The starting design was an antibody Fv modelled against the cell shape determination protein CcmA, or possibly just one domain of it. Its VH domain lay along a strand and loop near the target's C-terminus, while VL covered the neighbouring loops.

Target sequence: MNFSFKSNKGKITINGQDYVGGNMYINGDKVIIDGEVVMESLVGDINITVHGDVDKLETGSGNATVYGNVETASTMSGDLFCEVINGNAKTMSGDINAKTIHGKSNTMSGDINYK

Starting design: VH: EVQLQQSGPELVQPGASVKISCKTSGYTSTQPTYHWVKQSHGKSLEWIGGIQNNPDSISYKQSFKDKATLTVDKSSSTAYMELNSLTSEDSAVYYCATSKYKYWGQGTLVTVSA VL: DILLTQSPAILSVSPGERVSFSCRASQSILNDLHWFQQRINGSPRLLIEYANKLFSGIPSRFSGSGSGTDFTLTINSVESEDIADYYCQQLYSVPFTFGSGTKLEIK

Predicted structure:
Amino acid sequence: MNFSFKSNKGKITINGQDYVGGNMYINGDKVIIDGEVVMESLVGDINITVHGDVDKLETGSGNATVYGNVETASTMSGDLFCEVINGNAKTMSGDINAKTIHGKSNTMSGDINYK
Amino acid sequence: EVQLQQSGPELVQPGASVKISCKTSGYTSTQPTYHWVKQSHGKSLEWIGGIQNNPDSISYKQSFKDKATLTVDKSSSTAYMELNSLTSEDSAVYYCATSKYKYWGQGTLVTVSA
Amino acid sequence: DILLTQSPAILSVSPGERVSFSCRASQSILNDLHWFQQRINGSPRLLIEYANKLFSGIPSRFSGSGSGTDFTLTINSVESEDIADYYCQQLYSVPFTFGSGTKLEIK
Repeated sequence: MNFSFKSNKGKITINGQDYVGGNMYINGDKVIIDGEVVMESLVGDINITVHGDVDKLETGSGNATVYGNVETASTMSGDLFCEVINGNAKTMSGDINAKTIHGKSNTMSGDINYK
Repeated sequence: EVQLQQSGPELVQPGASVKISCKTSGYTSTQPTYHWVKQSHGKSLEWIGGIQNNPDSISYKQSFKDKATLTVDKSSSTAYMELNSLTSEDSAVYYCATSKYKYWGQGTLVTVSA
Repeated sequence: DILLTQSPAILSVSPGERVSFSCRASQSILNDLHWFQQRINGSPRLLIEYANKLFSGIPSRFSGSGSGTDFTLTINSVESEDIADYYCQQLYSVPFTFGSGTKLEIK
């Protein structure tokens, strides 16, 4: 999972714990925020809540909920819950749920849902 | 309750075409994806392709690109697969399924006889 | 293409026994592995999503485990209605592929 905030600062909640940073990356079971390892052993289903506007949101199997605008969103099998996606949305088998998607949406097996 | 109702069995001559329908009911999605799967007698399942409820979102397995044509009618919630230039190798049961293969149709037997 | 290798081809067990089905992927597919049951003359039925998530309406005697390349479907206590073929499927990349299946027989 990989994303960056437009303002280079936002709030990330992982399993009920809050973090502040501009960029997040998950490498294996480690969570890295702004180049610093903040979680060494991420176990179970990955569920992340993001507060702020996101430039690019990419995930594999982890789920994300974004309270803010997203420029582009993509996932492999994880589910995304967004408010507005200003650009494109893409998934392989995960679902993308948004109020609005302004760009193109594409899926191979999942659903893309918008109001 | 989600249901996928496929059209009935087809007995056709070599070289003919067949169009199989798959009508969904009870499935709620803004842009559902419909998948088509082939199962030859006594063999495993083979993905043919998938189509969203959007004409520009169609994918095919390479071996089926010249064999199958997928379409969807949004107003009737019905997906279609047309198979062309049929040969005995196309004799199989064909299934439709929803996104993530959560729900499946009952299958349509296609028999191509000489 | 991602090859899914299922083993064994046939499992023969007595009612009430625990049985496990193996599926191995030719490359990592993360957790994007799904299990199906197909009874004779029936359509495939989704049992397990994403390696370990029991699908709605499926009995709790079914469970799944694994990630990456090695996956297992387990029936904790086999019932006569479980006589079927069992398939794994990956949704990690196109073309989507299925395993060759494992037939469950009851002695």

Every structure and binding effect here came from computation, and none was measured. Numbering runs sequentially along each chain, and residues without a VH or VL label belong to the target.

CDR-H1 followed the strand from Asp111 to Tyr114, with VH Gln31 pairing backbone to backbone with Ile112. In CDR-H3, VH Lys100 did the same with Ser109 and formed salt bridges to Asp79 and Asp95. VL rested on Met76, Ser77, Met92 and Ser93.

We began with VH T33W, Q52M and K100L. If these replacements were made, binding would probably be severely compromised. VH Thr33 had hydrogen-bonded to the Gly110 backbone, VH Gln52 had rested on Thr107, and VH Lys100 had paired with the aspartates. The variant could not be placed reliably. Losing the charge or crowding the loop with tryptophan could explain that, but no replacement was isolated.

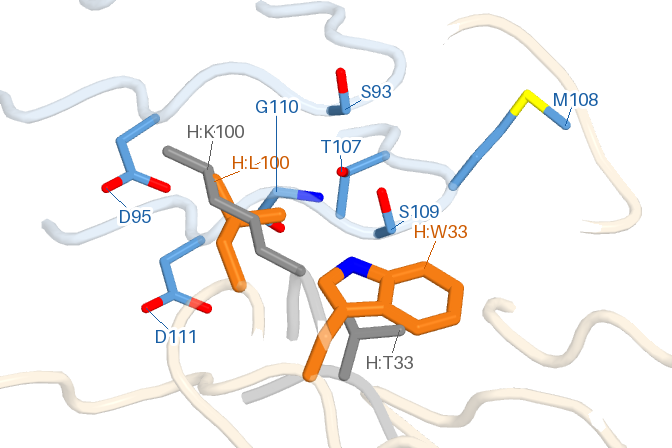
VH K100L and T33W near Asp95 and Thr107 to Asp111, with old side chains gray, new ones orange and target residues blue. Dashes in these pictures mark polar contacts in a single prediction; only those that persist from model to model count as bonds in the text.

With VH S99P, VL D32S and VL L91F, the complex was predicted to form far less readily. VH Ser99 had hydrogen-bonded to Asp111, while VL Asp32 and VL Leu91 both met Ser93. No dependable pose emerged. Proline removes a hydroxyl and constrains the backbone, though the VL replacements may also have mattered.

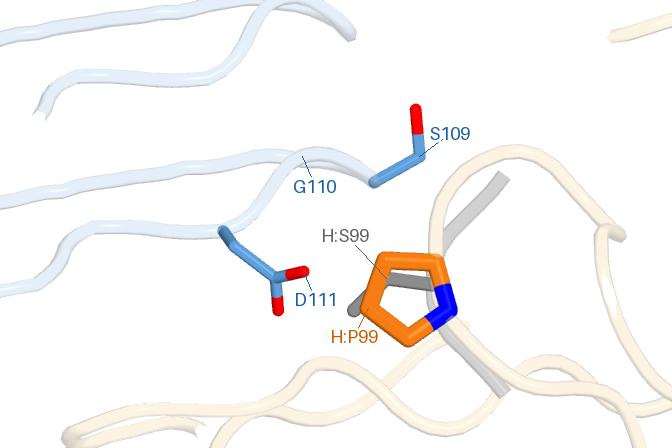
VH S99P beside Ser109, Gly110 and Asp111.

The VL F96H variant seemed, in the model, to bind less strongly than the current lead, still the starting design. The phenylalanine had lain against Met92 and Ser109. Histidine's smaller, polar ring perhaps neither filled that space nor found a hydrogen bond, but its placement was too uncertain to tell.

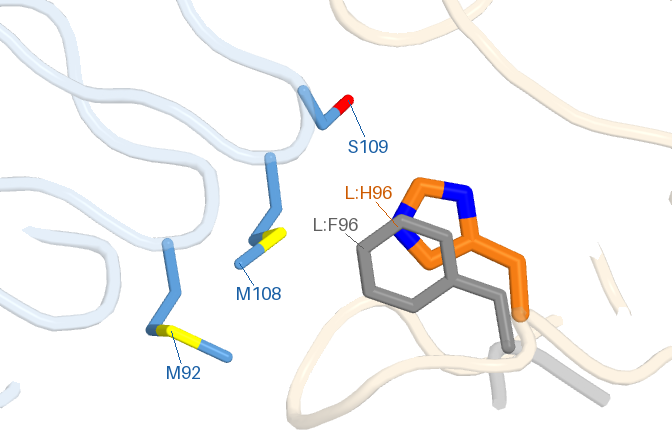
VL F96H with Met92, Met108 and Ser109.

Of the current lead and the VH S99G variant, the better predicted binder was the lead, by a wide margin. Glycine has no side chain to touch Gly110 or donate a hydrogen bond to Asp111, and it makes a loop more flexible. The variant found no settled pose, suggesting that this small hydroxyl helped hold CDR-H3 in place.

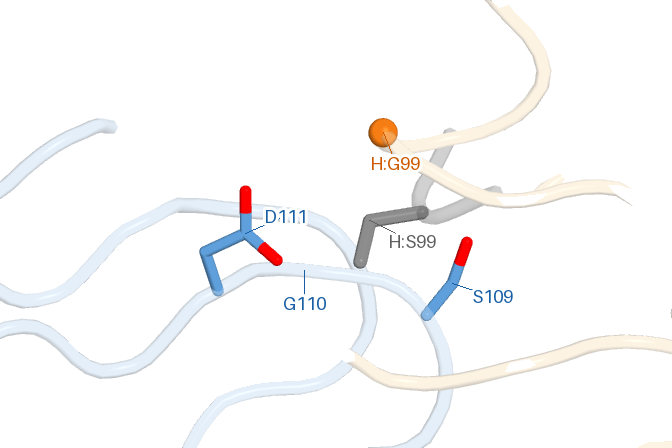
VH S99G laid onto the earlier pose, by Ser109, Gly110 and Asp111.

For VH Y27N, predicted affinity went sharply down. The tyrosine had hydrogen-bonded to Asp111, and no trustworthy pose remained with asparagine. A short side chain may support CDR-H1 poorly, but the contacts alone did not establish the cause.

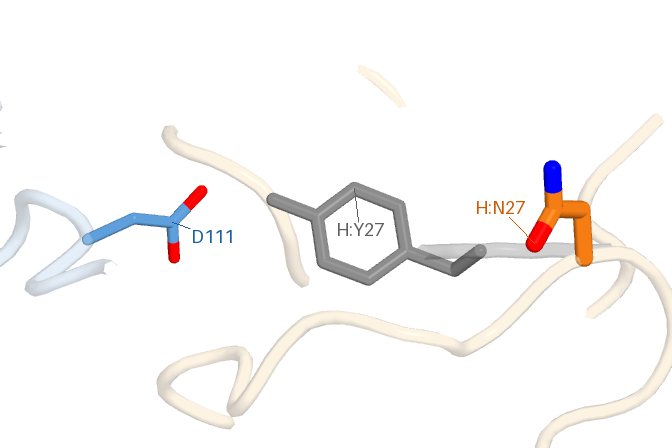
VH Y27N laid onto the earlier pose, next to Asp111.

The variant with VH Y27K, T30K and S59K plus VL L91I came out as probably much looser than the current lead. VH Thr30 had held Asn113 and Tyr114, VH Ser59 had only grazed Met108, and the other positions had met Asp111 and Ser93. The binding mode became uncertain. Lysine at VH 30 might have been repelled by nearby Lys115, though that was one possibility among several.

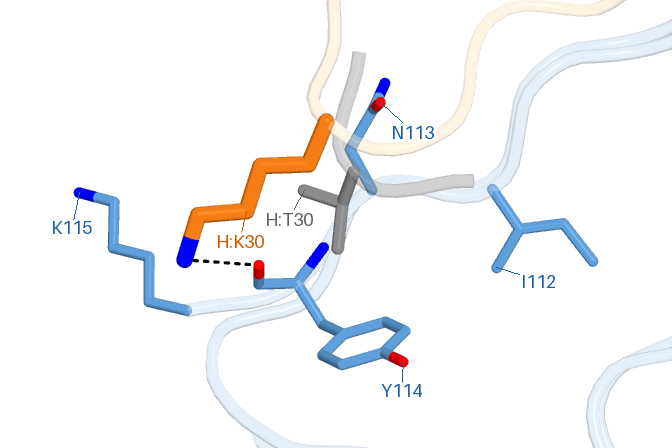
VH T30K alongside Ile112, Asn113, Tyr114 and Lys115.

If VH T30D, VH Q31L and VL F96Q were made, binding would probably be improved. VH Asp30 kept threonine's backbone-mediated bonds to Asn113 and Tyr114 and added packing on Asn113. VH Leu31 gave up hydrogen bonds to Ser105 and Tyr114, but kept the backbone pairing with Ile112 and now packed against it, a natural match of aliphatic side chains. VL Gln96 traded ring packing for a hydrogen bond to Ser109.

Nearby, VH Ser99 gained a bond to the Gly110 backbone, while VH Lys100 lost one to Ser109 and VL Tyr50 lost its bond to Ser77. The credit could not be divided, and all three replacements went forward in the new lead.

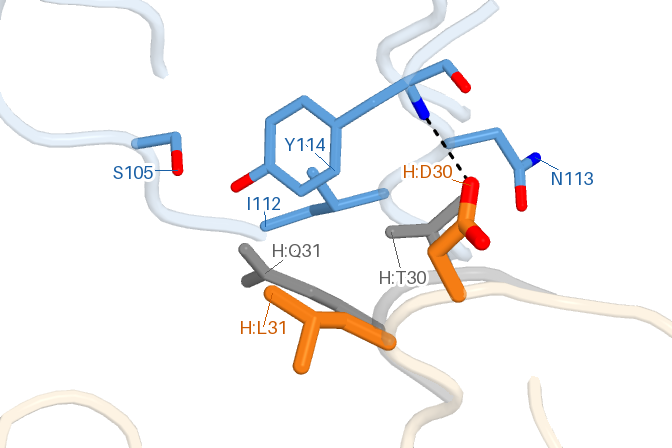
VH Q31L and T30D with Ser105, Ile112, Asn113 and Tyr114.

With VH S57N, the complex was expected to form about as readily as before. The serine had just brushed Ser105, whereas asparagine hydrogen-bonded to its backbone and packed on Asn106. An exposed hydrogen bond often merely replaces one to water, which may be why the current lead stood.

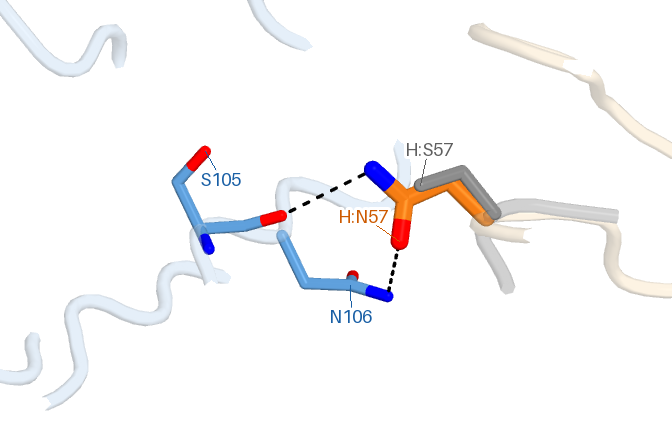
VH S57N beside Ser105 and Asn106.

A variant with VH Y27F, VH S99R and VL Q96H appeared, computationally, to bind far less strongly than the current lead. It removed both hydroxyls that these VH positions offered to Asp111, along with the amide bonded to Ser109, and gave no reliable pose. Arginine could complement Asp111 in charge, but may have been too large for serine's place.

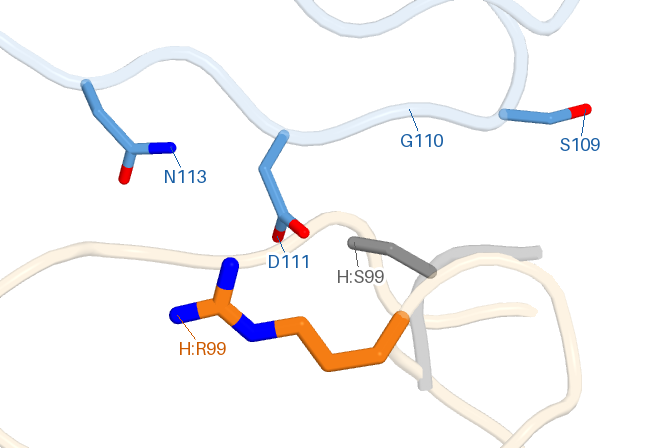
VH S99R laid onto the earlier pose, among Ser109, Gly110, Asp111 and Asn113.

Between the current lead and a variant carrying VH S29Q with VL Y50I, Y92K and V94K, the prediction strongly favored the lead. VH Ser29 had bonded to Asp111, VL Tyr50 had rested on Ser77, and VL Tyr92 and Val94 had covered Met76 and Met108. No convincing pose was found. Lysines would plausibly make poor partners for those methionines, though any of the replacements could have contributed.

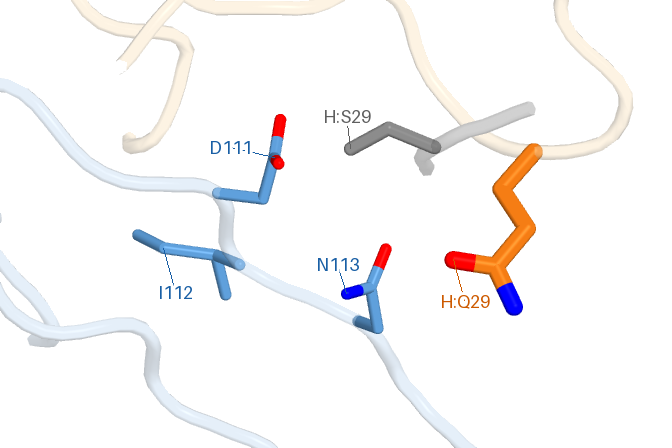
VH S29Q laid onto the earlier pose, near Asp111, Ile112 and Asn113.

For VH Y27R, VH T33S and VL Y50F, computed affinity stayed roughly flat, and the current lead remained. VH Arg27 made no lasting contact, so tyrosine's bond to Asp111 was apparently dispensable in this setting. VH Ser33 only skimmed the loop that threonine had held, and VL Phe50 packed on Ser77 and Ser93 without tyrosine's hydrogen bond. VH Ser99 lost Gly110 and VH Lys100 lost Asp79, but VH His35 gained a bond to the Met108 backbone, perhaps compensating in part.

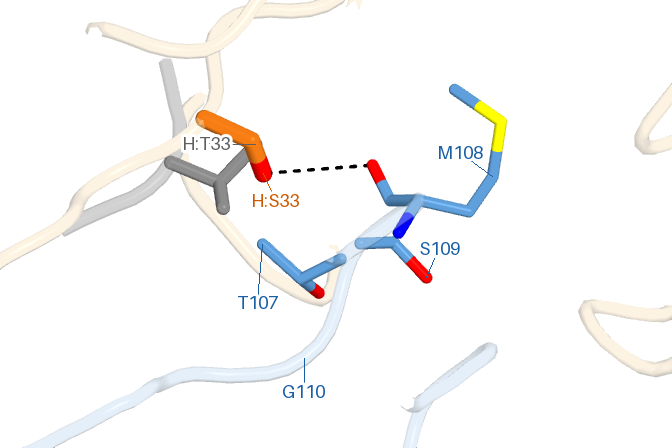
VH T33S against Thr107, Met108, Ser109 and Gly110.

VH P32Y registered as probably tighter than the current lead, and was carried forward. Like the proline, the tyrosine made only glancing contact with the target. Its neighbours changed, however: VH Leu31 added packing on Ser105 and Thr107, VH Thr33 moved its hydrogen bond from the Gly110 backbone to that of Met108, and VH Ser99 let go of Gly110. The benefit therefore seemed indirect, perhaps because removing proline let CDR-H1 settle differently.

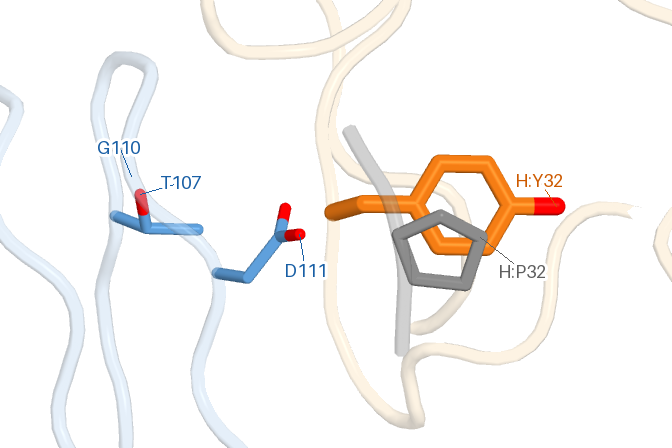
VH P32Y near Thr107, Gly110 and Asp111.

If VL L30D were made, binding would probably be little affected. Leucine's packing on Gly60 and Ser61 gave way to a hydrogen bond with Ser61, while VH Leu31 exchanged Thr107 for Tyr114. The trade looked even, and the current lead was kept.

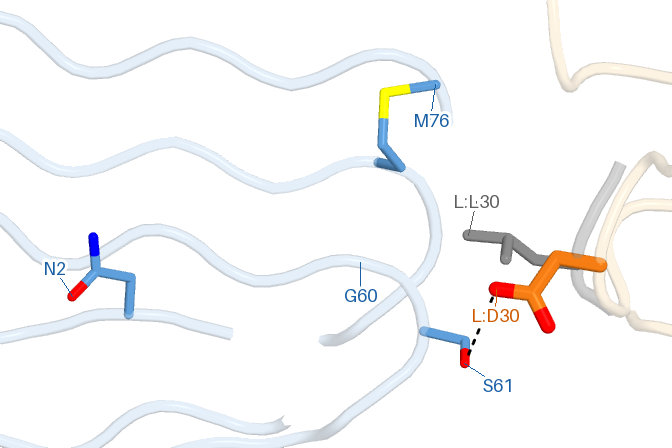
VL L30D with Asn2, Gly60, Ser61 and Met76.

With VH Q52M alone, the complex was predicted to form just about as readily, so the current lead stayed. Methionine lost glutamine's bond to the Thr107 backbone but packed on Asn106 and Thr107, and VH Leu31 shifted toward Tyr114. This suggested that methionine had not by itself sunk the first variant.

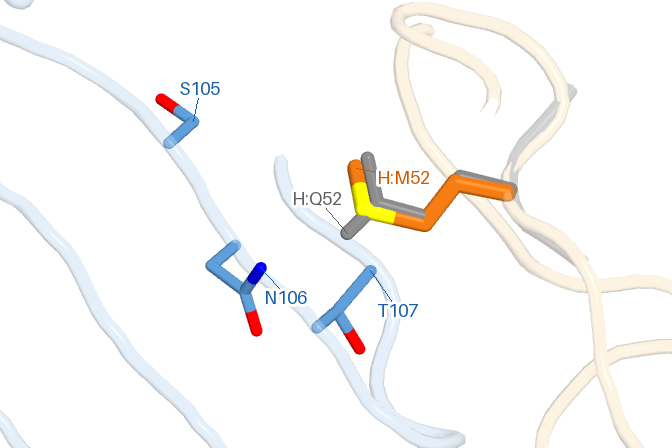
VH Q52M beside Ser105, Asn106 and Thr107.

The variant with VH L31I, T33Q and I58T plus VL Q96F seemed, by calculation, to bind much less strongly than the current lead. VH Leu31 had packed on Ser105, Thr107 and Ile112, VH Thr33 had held Met108, and VL Gln96 had bonded to Ser109, while VH Ile58 had no stable contact. The pose became unreliable. Altered branching at VH 31 or extra length at VH 33 might have spoiled the fit, but neither was tested alone.

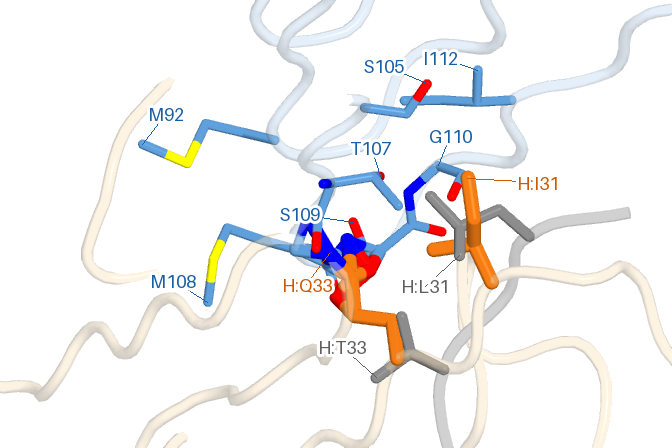
VH T33Q and L31I among Met92, Ser105, Thr107 to Gly110 and Ile112.

Of the current lead and the VH N54R variant, neither was the better predicted binder, and the lead was retained. Neither asparagine nor arginine engaged the target consistently, so the added charge presumably had nothing to work on.

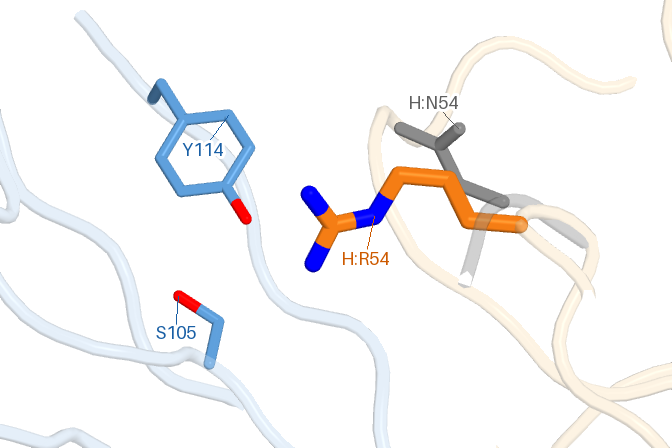
VH N54R with Ser105 and Tyr114.

For VH P55G, S57N and K102A together with VL L30D, predicted affinity went up, and the variant became the current lead. VH Asn57 bonded to the Thr107 backbone, where serine had merely grazed Asn106, and VL Asp30 again swapped packing for a bond to Ser61. Each had been neutral when tried alone. VH positions 55 and 102 made no steady contact before or after. Glycine may have let CDR-H2 reposition the asparagine, but no variant isolated that effect.

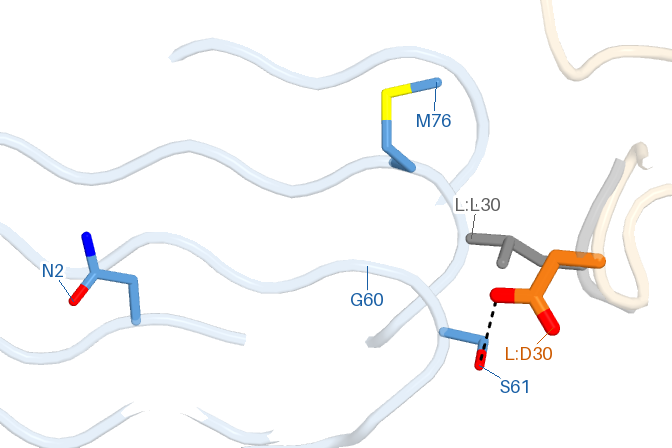
VL L30D near Asn2, Gly60, Ser61 and Met76.

That variant was the best overall, predicted to bind far better than the start through a confidently modelled interface. It carried VH T30D, Q31L, P32Y, P55G, S57N and K102A, with VL L30D and F96Q.

Final design: VH: EVQLQQSGPELVQPGASVKISCKTSGYTSDLYTYHWVKQSHGKSLEWIGGIQNNGDNISYKQSFKDKATLTVDKSSSTAYMELNSLTSEDSAVYYCATSKYAYWGQGTLVTVSA VL: DILLTQSPAILSVSPGERVSFSCRASQSIDNDLHWFQQRINGSPRLLIEYANKLFSGIPSRFSGSGSGTDFTLTINSVESEDIADYYCQQLYSVPQTFGSGTKLEIK

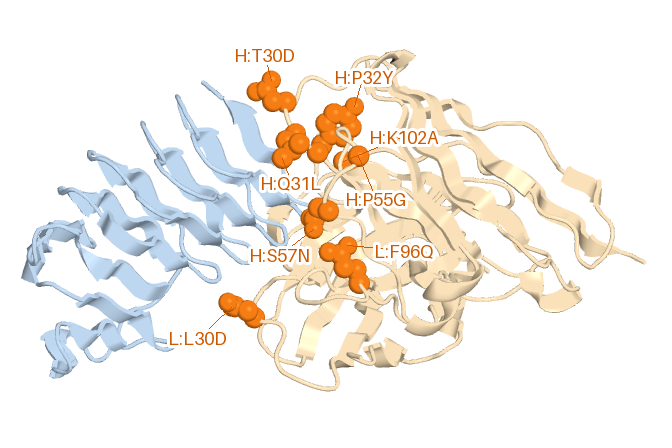
The whole final complex, with the target pale blue, the binder pale orange and side chains that differ from the start as orange spheres.

So what did this target want? The predictions favored a binder that followed the exposed backbone from Thr107 to Tyr114. In CDR-H1, that meant aspartate at VH 30, leucine at VH 31 against Ile112, and tyrosine over proline at VH 32. Small hydroxyl residues suited VH 29, 33 and 99, with Ser99 the best supported individually. VH His35, VH Asn57 and VL Gln96 supplied hydrogen bonds to the stretch from Thr107 to Ser109, and VH Lys100 supplied a positive charge for Asp95. VL Tyr92 and Val94 covered the methionines, while VL Asp32 and Tyr50 met Ser77 and Ser93.

The predictions disfavored glycine at VH 99, asparagine at VH 27 and histidine at VL 96. Less directly, since these came only in combinations, they argued against longer side chains at VH 29, 33 and 99, against losing VH Lys100, and against scattering lysines across the interface. VH 52, VH 54 and VL 30 tolerated change, and a new hydrogen bond at the rim was not enough by itself to improve predicted binding.